# Nanobody substitutions against an acylphosphatase

A glutamate stood out on the target helix at this site: a charged residue that the starting nanobody met with nonpolar leucines. The target was an acylphosphatase from Alphaproteobacteria, and the site covered that helix, the loop after it and neighboring strands. All structures and outcomes here were predicted computationally, and none was tested by experiment.

Target sequence: MTCLRVHVHGLVQGVGFRDFLMQSAGHHKLDGWVRNRADGSVEALVSGPTKAVELFVSHATQGPQGAKVSAVDLHNSEPPKDKGFIRRPSI

Starting nanobody (VHH, 117 residues): EVQLVESGGGLVQPGRSLTLSCAASGFTVSTYLTGWYRQAPGKQRELVAAILGDDPYYADSVKGRFTISRDNAKNSIYLQMNSLRPEDTALYYCAALIKRRPYGMYWGQGTQVTVSS

Predicted starting complex, target first:
Amino acid sequence: MTCLRVHVHGLVQGVGFRDFLMQSAGHHKLDGWVRNRADGSVEALVSGPTKAVELFVSHATQGPQGAKVSAVDLHNSEPPKDKGFIRRPSI
Amino acid sequence: EVQLVESGGGLVQPGRSLTLSCAASGFTVSTYLTGWYRQAPGKQRELVAAILGDDPYYADSVKGRFTISRDNAKNSIYLQMNSLRPEDTALYYCAALIKRRPYGMYWGQGTQVTVSS
Repeated sequence: MTCLRVHVHGLVQGVGFRDFLMQSAGHHKLDGWVRNRADGSVEALVSGPTKAVELFVSHATQGPQGAKVSAVDLHNSEPPKDKGFIRRPSI
Repeated sequence: EVQLVESGGGLVQPGRSLTLSCAASGFTVSTYLTGWYRQAPGKQRELVAAILGDDPYYADSVKGRFTISRDNAKNSIYLQMNSLRPEDTALYYCAALIKRRPYGMYWGQGTQVTVSS
């Protein structure tokens, strides 16, 4: 089991990135959340089986149609309190 | 000191086969998620295939035609590409997700595959 904080940089807001990540997380039954940040990045917390979490990161590196991902930063993190993968407010 | 070096690209006719190789150094390929991405002109980079341990993943567009494999003794990964189509034309990148500082994706320089009559 692995929990990662994921920061996606580039042309990543306004292109359906959060919905794309929510769909990936739902398919693999991962826990966590996704949000936009004021610096233009997309941030996520993702928790679950290591192979599924790492595949989620691989899909985040591709991004949805229309995105241009320039960097993905990863940090180990504590797991979320609640099950499910939710959209959080932008900050 | 992480390096990924792709080779084996070239110009091939539709329906033919090609094998891409990626020699890795600075990490052990069996330990981390490794794989292949491709980028066609004017398109975003897309995940083609990945492997962690013995568990492969394939994008739907290549499933049944491409095979990813690993040779631990040579610290290398391979992409066998069969039944090549013009839409497979792209710059192919080897990549690895490595737990280091920084934790992240590490990339090779790419090898060009062109499928044309």

Numbering runs sequentially along each chain and follows no antibody scheme.

In the starting model, binder Leu33 and Leu97 lay against that glutamate, target Glu54. In CDR2, Asp55 formed a salt bridge with target Lys51, and Tyr57 rested on target Leu55 and His59. Tyr103 of CDR3 reached target Leu4 and Leu74 on the strands, while framework residues met the end of the helix and the following loop.

## Pro102Glu

Pro102Glu, in CDR3, ranked far better than the starting design and became the baseline. The proline had made no consistent contact, whereas the glutamate lay against target His75 and hydrogen-bonded to the backbone of target Asn76. The backbone of binder Arg101 also gained a hydrogen bond to Asn76, and binder Tyr103 now packed against and hydrogen-bonded to target Glu54. Removing the rigid proline may have let the loop settle against the strand while adding a hydrogen-bond acceptor.

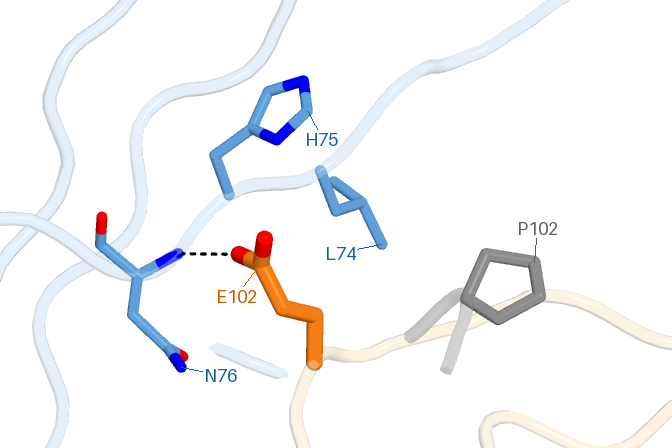
Pro102Glu near target Leu74, His75 and Asn76, with the old binder overlaid on the new pose, the old side chain gray, the new one orange and target residues blue. Throughout, dashed lines are the polar contacts of just the one model drawn; only those that persist from model to model count as bonds in the text.

## Glu102Gly

Predicted affinity decreased sharply with Glu102Gly, so the glutamate stayed. Glycine only grazed target Asn76, losing the hydrogen bond to its backbone and the packing against target His75. A new hydrogen bond from binder Gln44 to the backbone of target Gln65 did not compensate. The earlier gain therefore seemed to need more than the removal of proline.

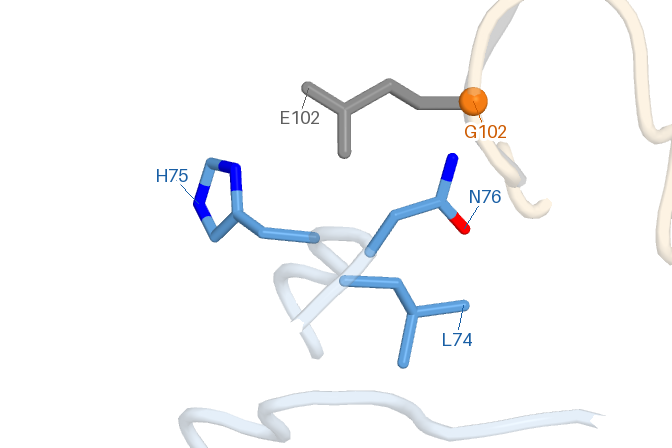
Glu102Gly beside target Leu74, His75 and Asn76.

## Tyr57Arg

The CDR2 mutant Tyr57Arg was expected to be a much weaker binder and was dropped. The tyrosine ring had covered target Leu55 and His59. Arginine left Leu55 and hydrogen-bonded to target His59 and Gln62, and the nanobody shifted. Although new contacts formed, binder Leu33 lost target Glu54, and binder Tyr37 lost target Ser58 and Thr61. The added polar bonds apparently could not repay the lost ring packing and the displacement.

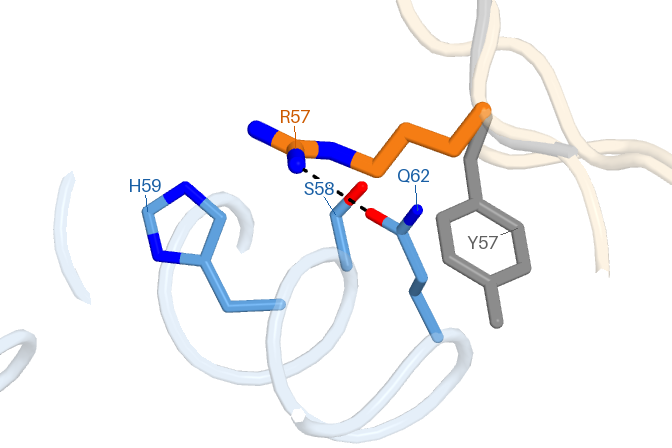
Tyr57Arg with target Ser58, His59 and Gln62, the old binder overlaid on the new pose.

## Tyr57Asn

Tyr57Asn ranked far worse than the baseline and was not kept. The mutant could not be placed reliably on the target, leaving its contacts unknown. A short, polar amide was probably a poor replacement for a broad ring spanning target Leu55 and His59.

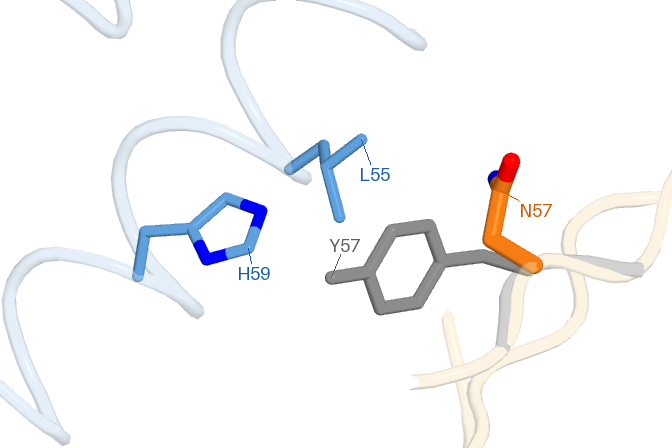
Tyr57Asn overlaid on the baseline pose, with target Leu55 and His59.

## Leu33Val

In CDR1, Leu33Val was computed to be strongly unfavorable, and leucine was retained. Both side chains lay against target Glu54, so the contacts did not explain the loss. Valine is shorter and branches closer to the backbone, which may have made for a poorer fit.

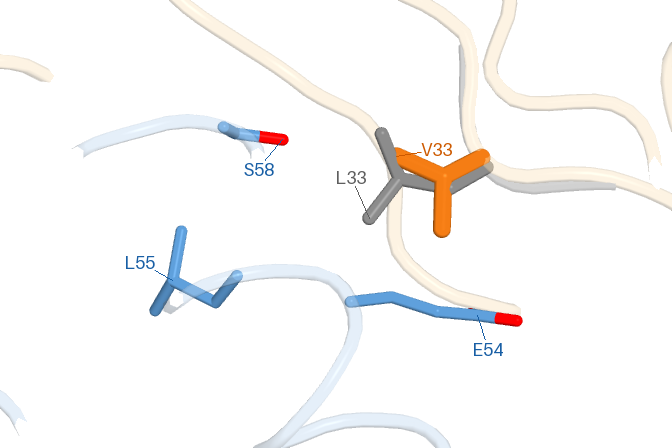
Leu33Val near target Glu54, Leu55 and Ser58.

## Tyr103Asp

The CDR3 substitution Tyr103Asp was predicted to weaken binding greatly and was discarded. Tyrosine had linked the target's strands and helix, packing against Leu4, Leu74 and Glu54 and hydrogen-bonding to the last. No dependable pose emerged with aspartate, which would plausibly have uncovered the leucines and brought a negative charge near Glu54.

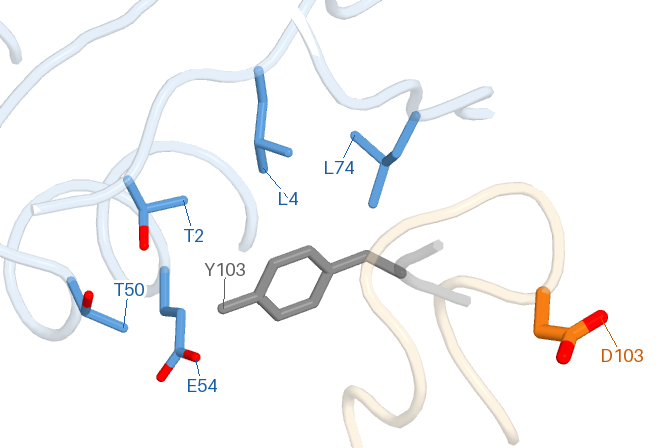
Tyr103Asp overlaid on the baseline pose, with target Thr2, Leu4, Thr50, Glu54 and Leu74.

## Leu52Trp and Met105Phe

Combining Leu52Trp in CDR2 with Met105Phe in CDR3 increased predicted affinity, and this mutant became the baseline. Both old side chains had only brushed the target. Trp52 lay against target Lys51 and Leu55 and hydrogen-bonded to Glu54, while Phe105 settled among target Val57, Ser58, Thr61 and Leu74.

Nearby, binder Tyr37 traded packing against target Thr61 for a hydrogen bond, binder Leu47 reached target His59, and binder Leu97 lost target Val57. The larger aromatic groups probably filled loosely occupied space, but this mutant could not show how much each contributed.

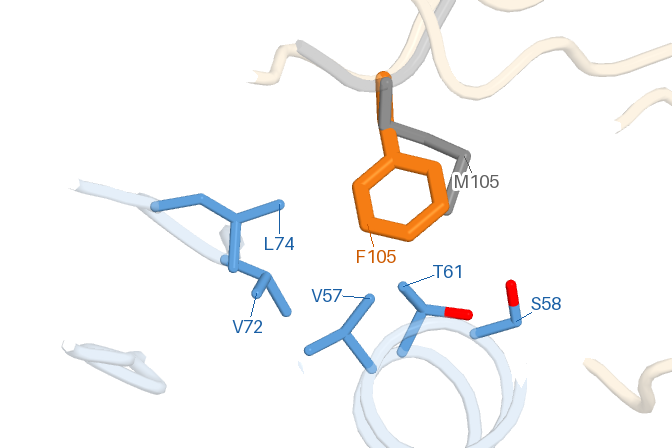
Met105Phe among target Val57, Ser58, Thr61, Val72 and Leu74.

## Tyr57Arg in the Trp52 and Phe105 background

On the updated baseline, Tyr57Arg again ranked far worse and was set aside. Tyrosine had packed against target Leu55 and His59 and here also hydrogen-bonded to the histidine. This time the arginine mutant had no reliable placement, suggesting that the added aromatics had not made the tyrosine dispensable.

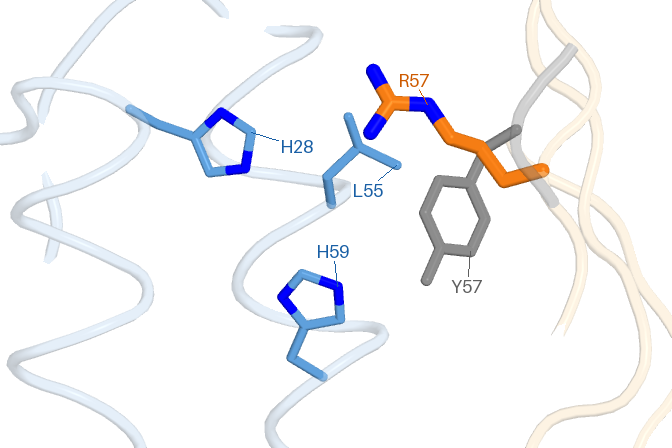
Tyr57Arg near target His28, Leu55 and His59.

## Tyr103Arg

The Tyr103Arg mutant was expected to be a far weaker binder, so tyrosine remained. Its pose was too uncertain to show what became of the contacts with target Leu4, Glu54 and Leu74. Arginine could in principle pair with the glutamate, but both charges had now fared badly here, suggesting that the ring's packing against the leucines mattered more.

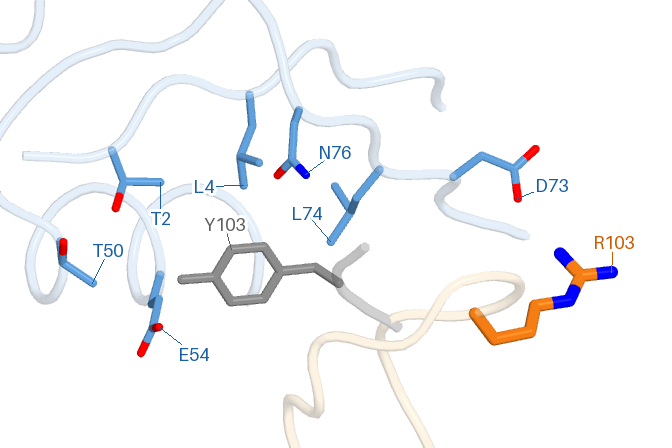
Tyr103Arg overlaid on the baseline pose, with target Thr2, Leu4, Thr50, Glu54, Asp73, Leu74 and Asn76.

## Gly104Lys

Gly104Lys, in CDR3, was predicted to strengthen binding and was carried forward as the baseline. Neither glycine nor lysine touched the target consistently, and binder Leu47 lost its packing against target Ser58, so the contacts offered no explanation. One possibility was that replacing a flexible glycine steadied the loop between binder Tyr103 and Phe105.

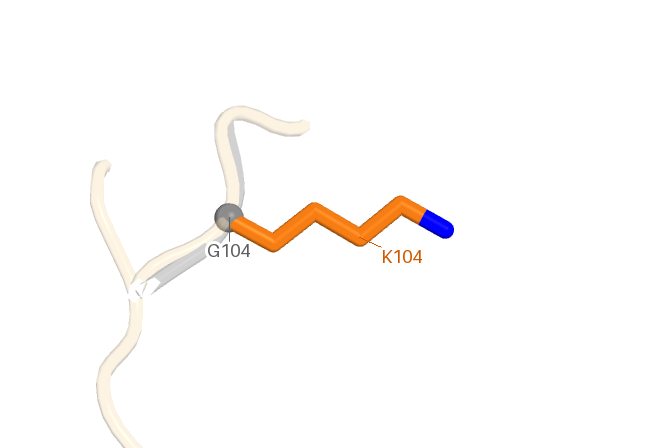
Gly104Lys, with no target residue near enough to be drawn.

## Tyr57Val

With Tyr57Val, predicted affinity decreased steeply, and the baseline stood. The mutant's position on the target was uncertain. Valine is nonpolar but lacks both the reach that covered target Leu55 and His59 and a hydroxyl to bond with the histidine. Hydrophobic character alone thus appeared insufficient at this CDR2 position.

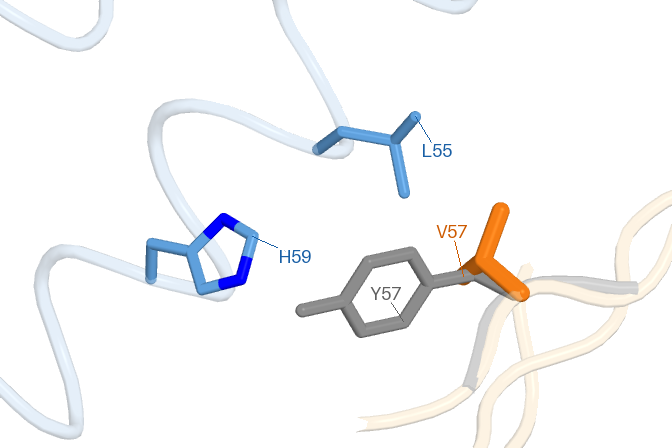
Tyr57Val overlaid on the baseline pose, with target Leu55 and His59.

## Leu33His and Phe105Arg

Together, Leu33His and Phe105Arg were computed to be highly unfavorable, and neither was kept. Binder Leu33 had rested on target Glu54, and Phe105 on target Val57, Ser58, Thr61 and Leu74, but the mutant gave no trustworthy pose to compare. Placing a charge against the partly nonpolar surface beneath Phe105 may have been costly, although the effect of the histidine could not be separated.

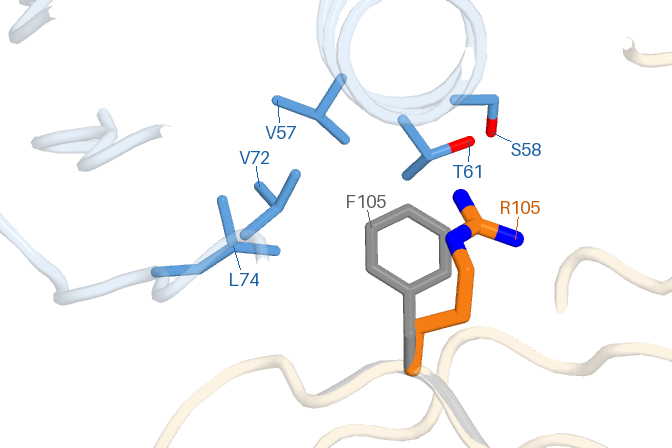
Phe105Arg overlaid on the baseline pose, with target Val57, Ser58, Thr61, Val72 and Leu74.

## Phe105Leu

Phe105Leu ranked worse than the baseline, and phenylalanine stayed. Leucine still met target Thr61 but no longer reached Val57, Ser58 or Leu74. Framework packing rearranged, and binder Tyr37 and Arg45 lost their hydrogen bonds to target Thr61. This single substitution suggested that the phenyl ring contributed in its own right, by spanning helix and strand.

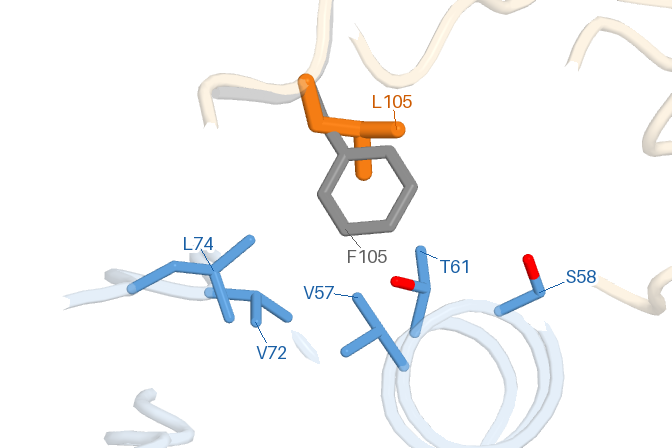
Phe105Leu near target Val57, Ser58, Thr61, Val72 and Leu74.

## Tyr103Trp

Tyr103Trp was predicted to weaken binding substantially and was dropped. Tryptophan still packed against target Leu4, Glu54 and Leu74, but lost the tyrosine's contact with target Thr2 and its hydrogen bond to Glu54. Hydrogen bonds from binder Arg45, Trp52 and Arg101 to target Thr61, Glu54 and Asn76, respectively, also disappeared. An aromatic ring alone seemed insufficient; the size and hydroxyl of tyrosine probably both mattered.

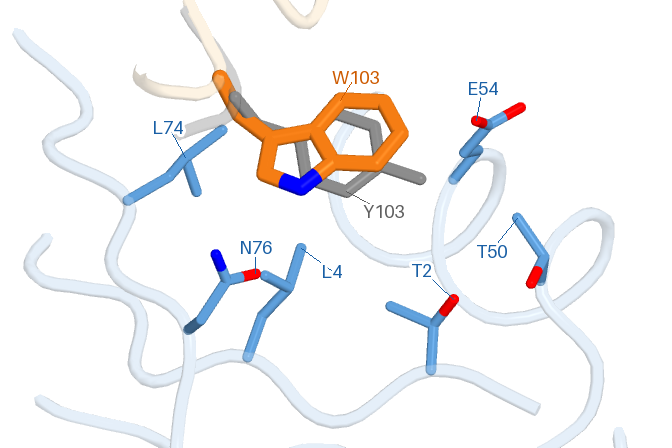
Tyr103Trp with target Thr2, Leu4, Thr50, Glu54, Leu74 and Asn76.

## Leu97Asn

At the base of CDR3, Leu97Asn ranked far worse, leaving the baseline in place. Leucine had lain against target Glu54, while the asparagine mutant could not be positioned with confidence. The leucine may have suited the nonpolar stem of the glutamate, or supported its own loop, in a way that an amide could not.

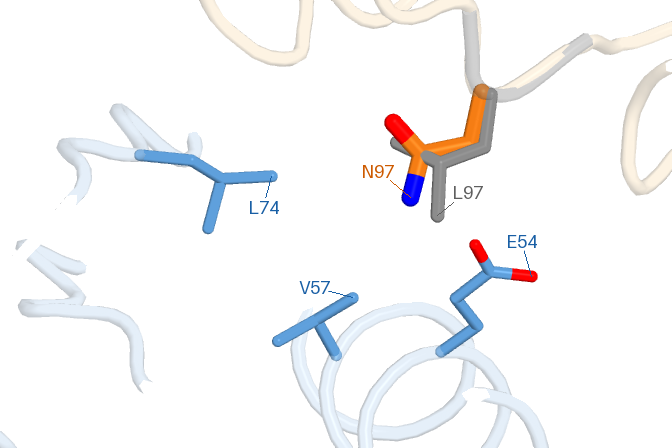
Leu97Asn overlaid on the baseline pose, with target Glu54, Val57 and Leu74.

## Glu102Arg

Glu102Arg decreased predicted affinity and was not adopted. Glutamate had packed against target His75 and Asn76 and hydrogen-bonded to both the backbone and side chain of the latter. Arginine only hydrogen-bonded to His75. Its side chain donates hydrogen bonds, so it probably could not replace the carboxylate as an acceptor for Asn76.

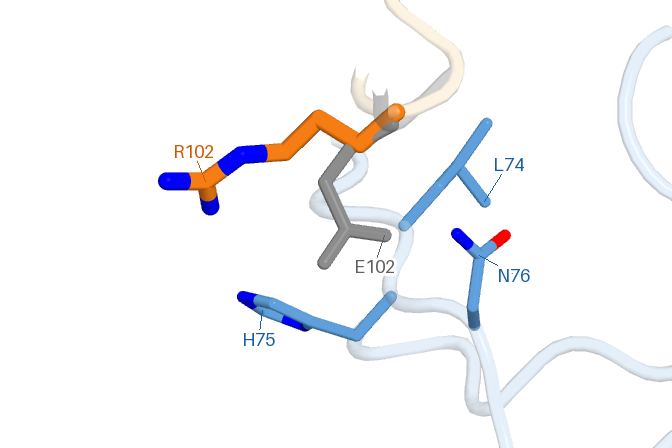
Glu102Arg beside target Leu74, His75 and Asn76.

## The resulting design

The best design carried Pro102Glu, Leu52Trp, Met105Phe and Gly104Lys. It ranked far better than the starting nanobody, and its interface was predicted with confidence.

Final sequence: EVQLVESGGGLVQPGRSLTLSCAASGFTVSTYLTGWYRQAPGKQRELVAAIWGDDPYYADSVKGRFTISRDNAKNSIYLQMNSLRPEDTALYYCAALIKRREYKFYWGQGTQVTVSS

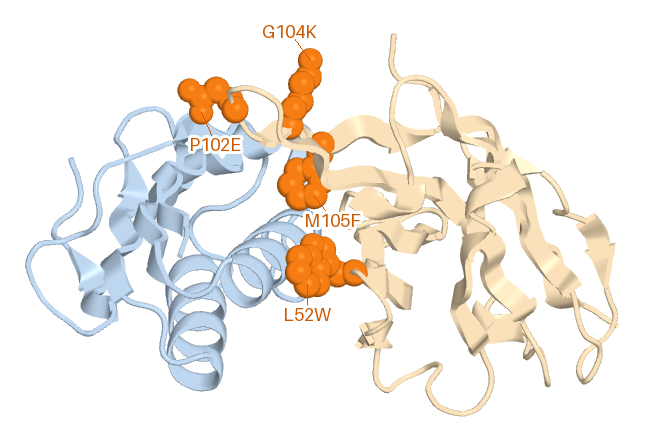
The final complex, with the target pale blue, the binder pale orange and the side chains that differ from the start as orange spheres.

## What the predictions favored at this site

The predictions favored surrounding target Glu54 with nonpolar packing from binder Leu33 and Leu97 and hydrogen bonds from the aromatic donors Trp52 and Tyr103, although Trp52 was never assessed alone. They also favored tyrosine at binder position 57 over target Leu55 and His59, phenylalanine at 105 between helix and strand, and glutamate at 102 as a partner for target Asn76. Lysine was preferred to glycine at 104 without any consistent contact. The salt bridge from binder Asp55 and the framework contacts around target Thr61 and Gln62 completed the interface, but those binder residues were not varied.

The predictions argued against smaller or charged replacements for binder Tyr57, either charge or tryptophan in place of Tyr103, a shorter side chain at 33 and a polar one at 97. They likewise disfavored shrinking Phe105 to leucine and exchanging Glu102 for glycine or arginine.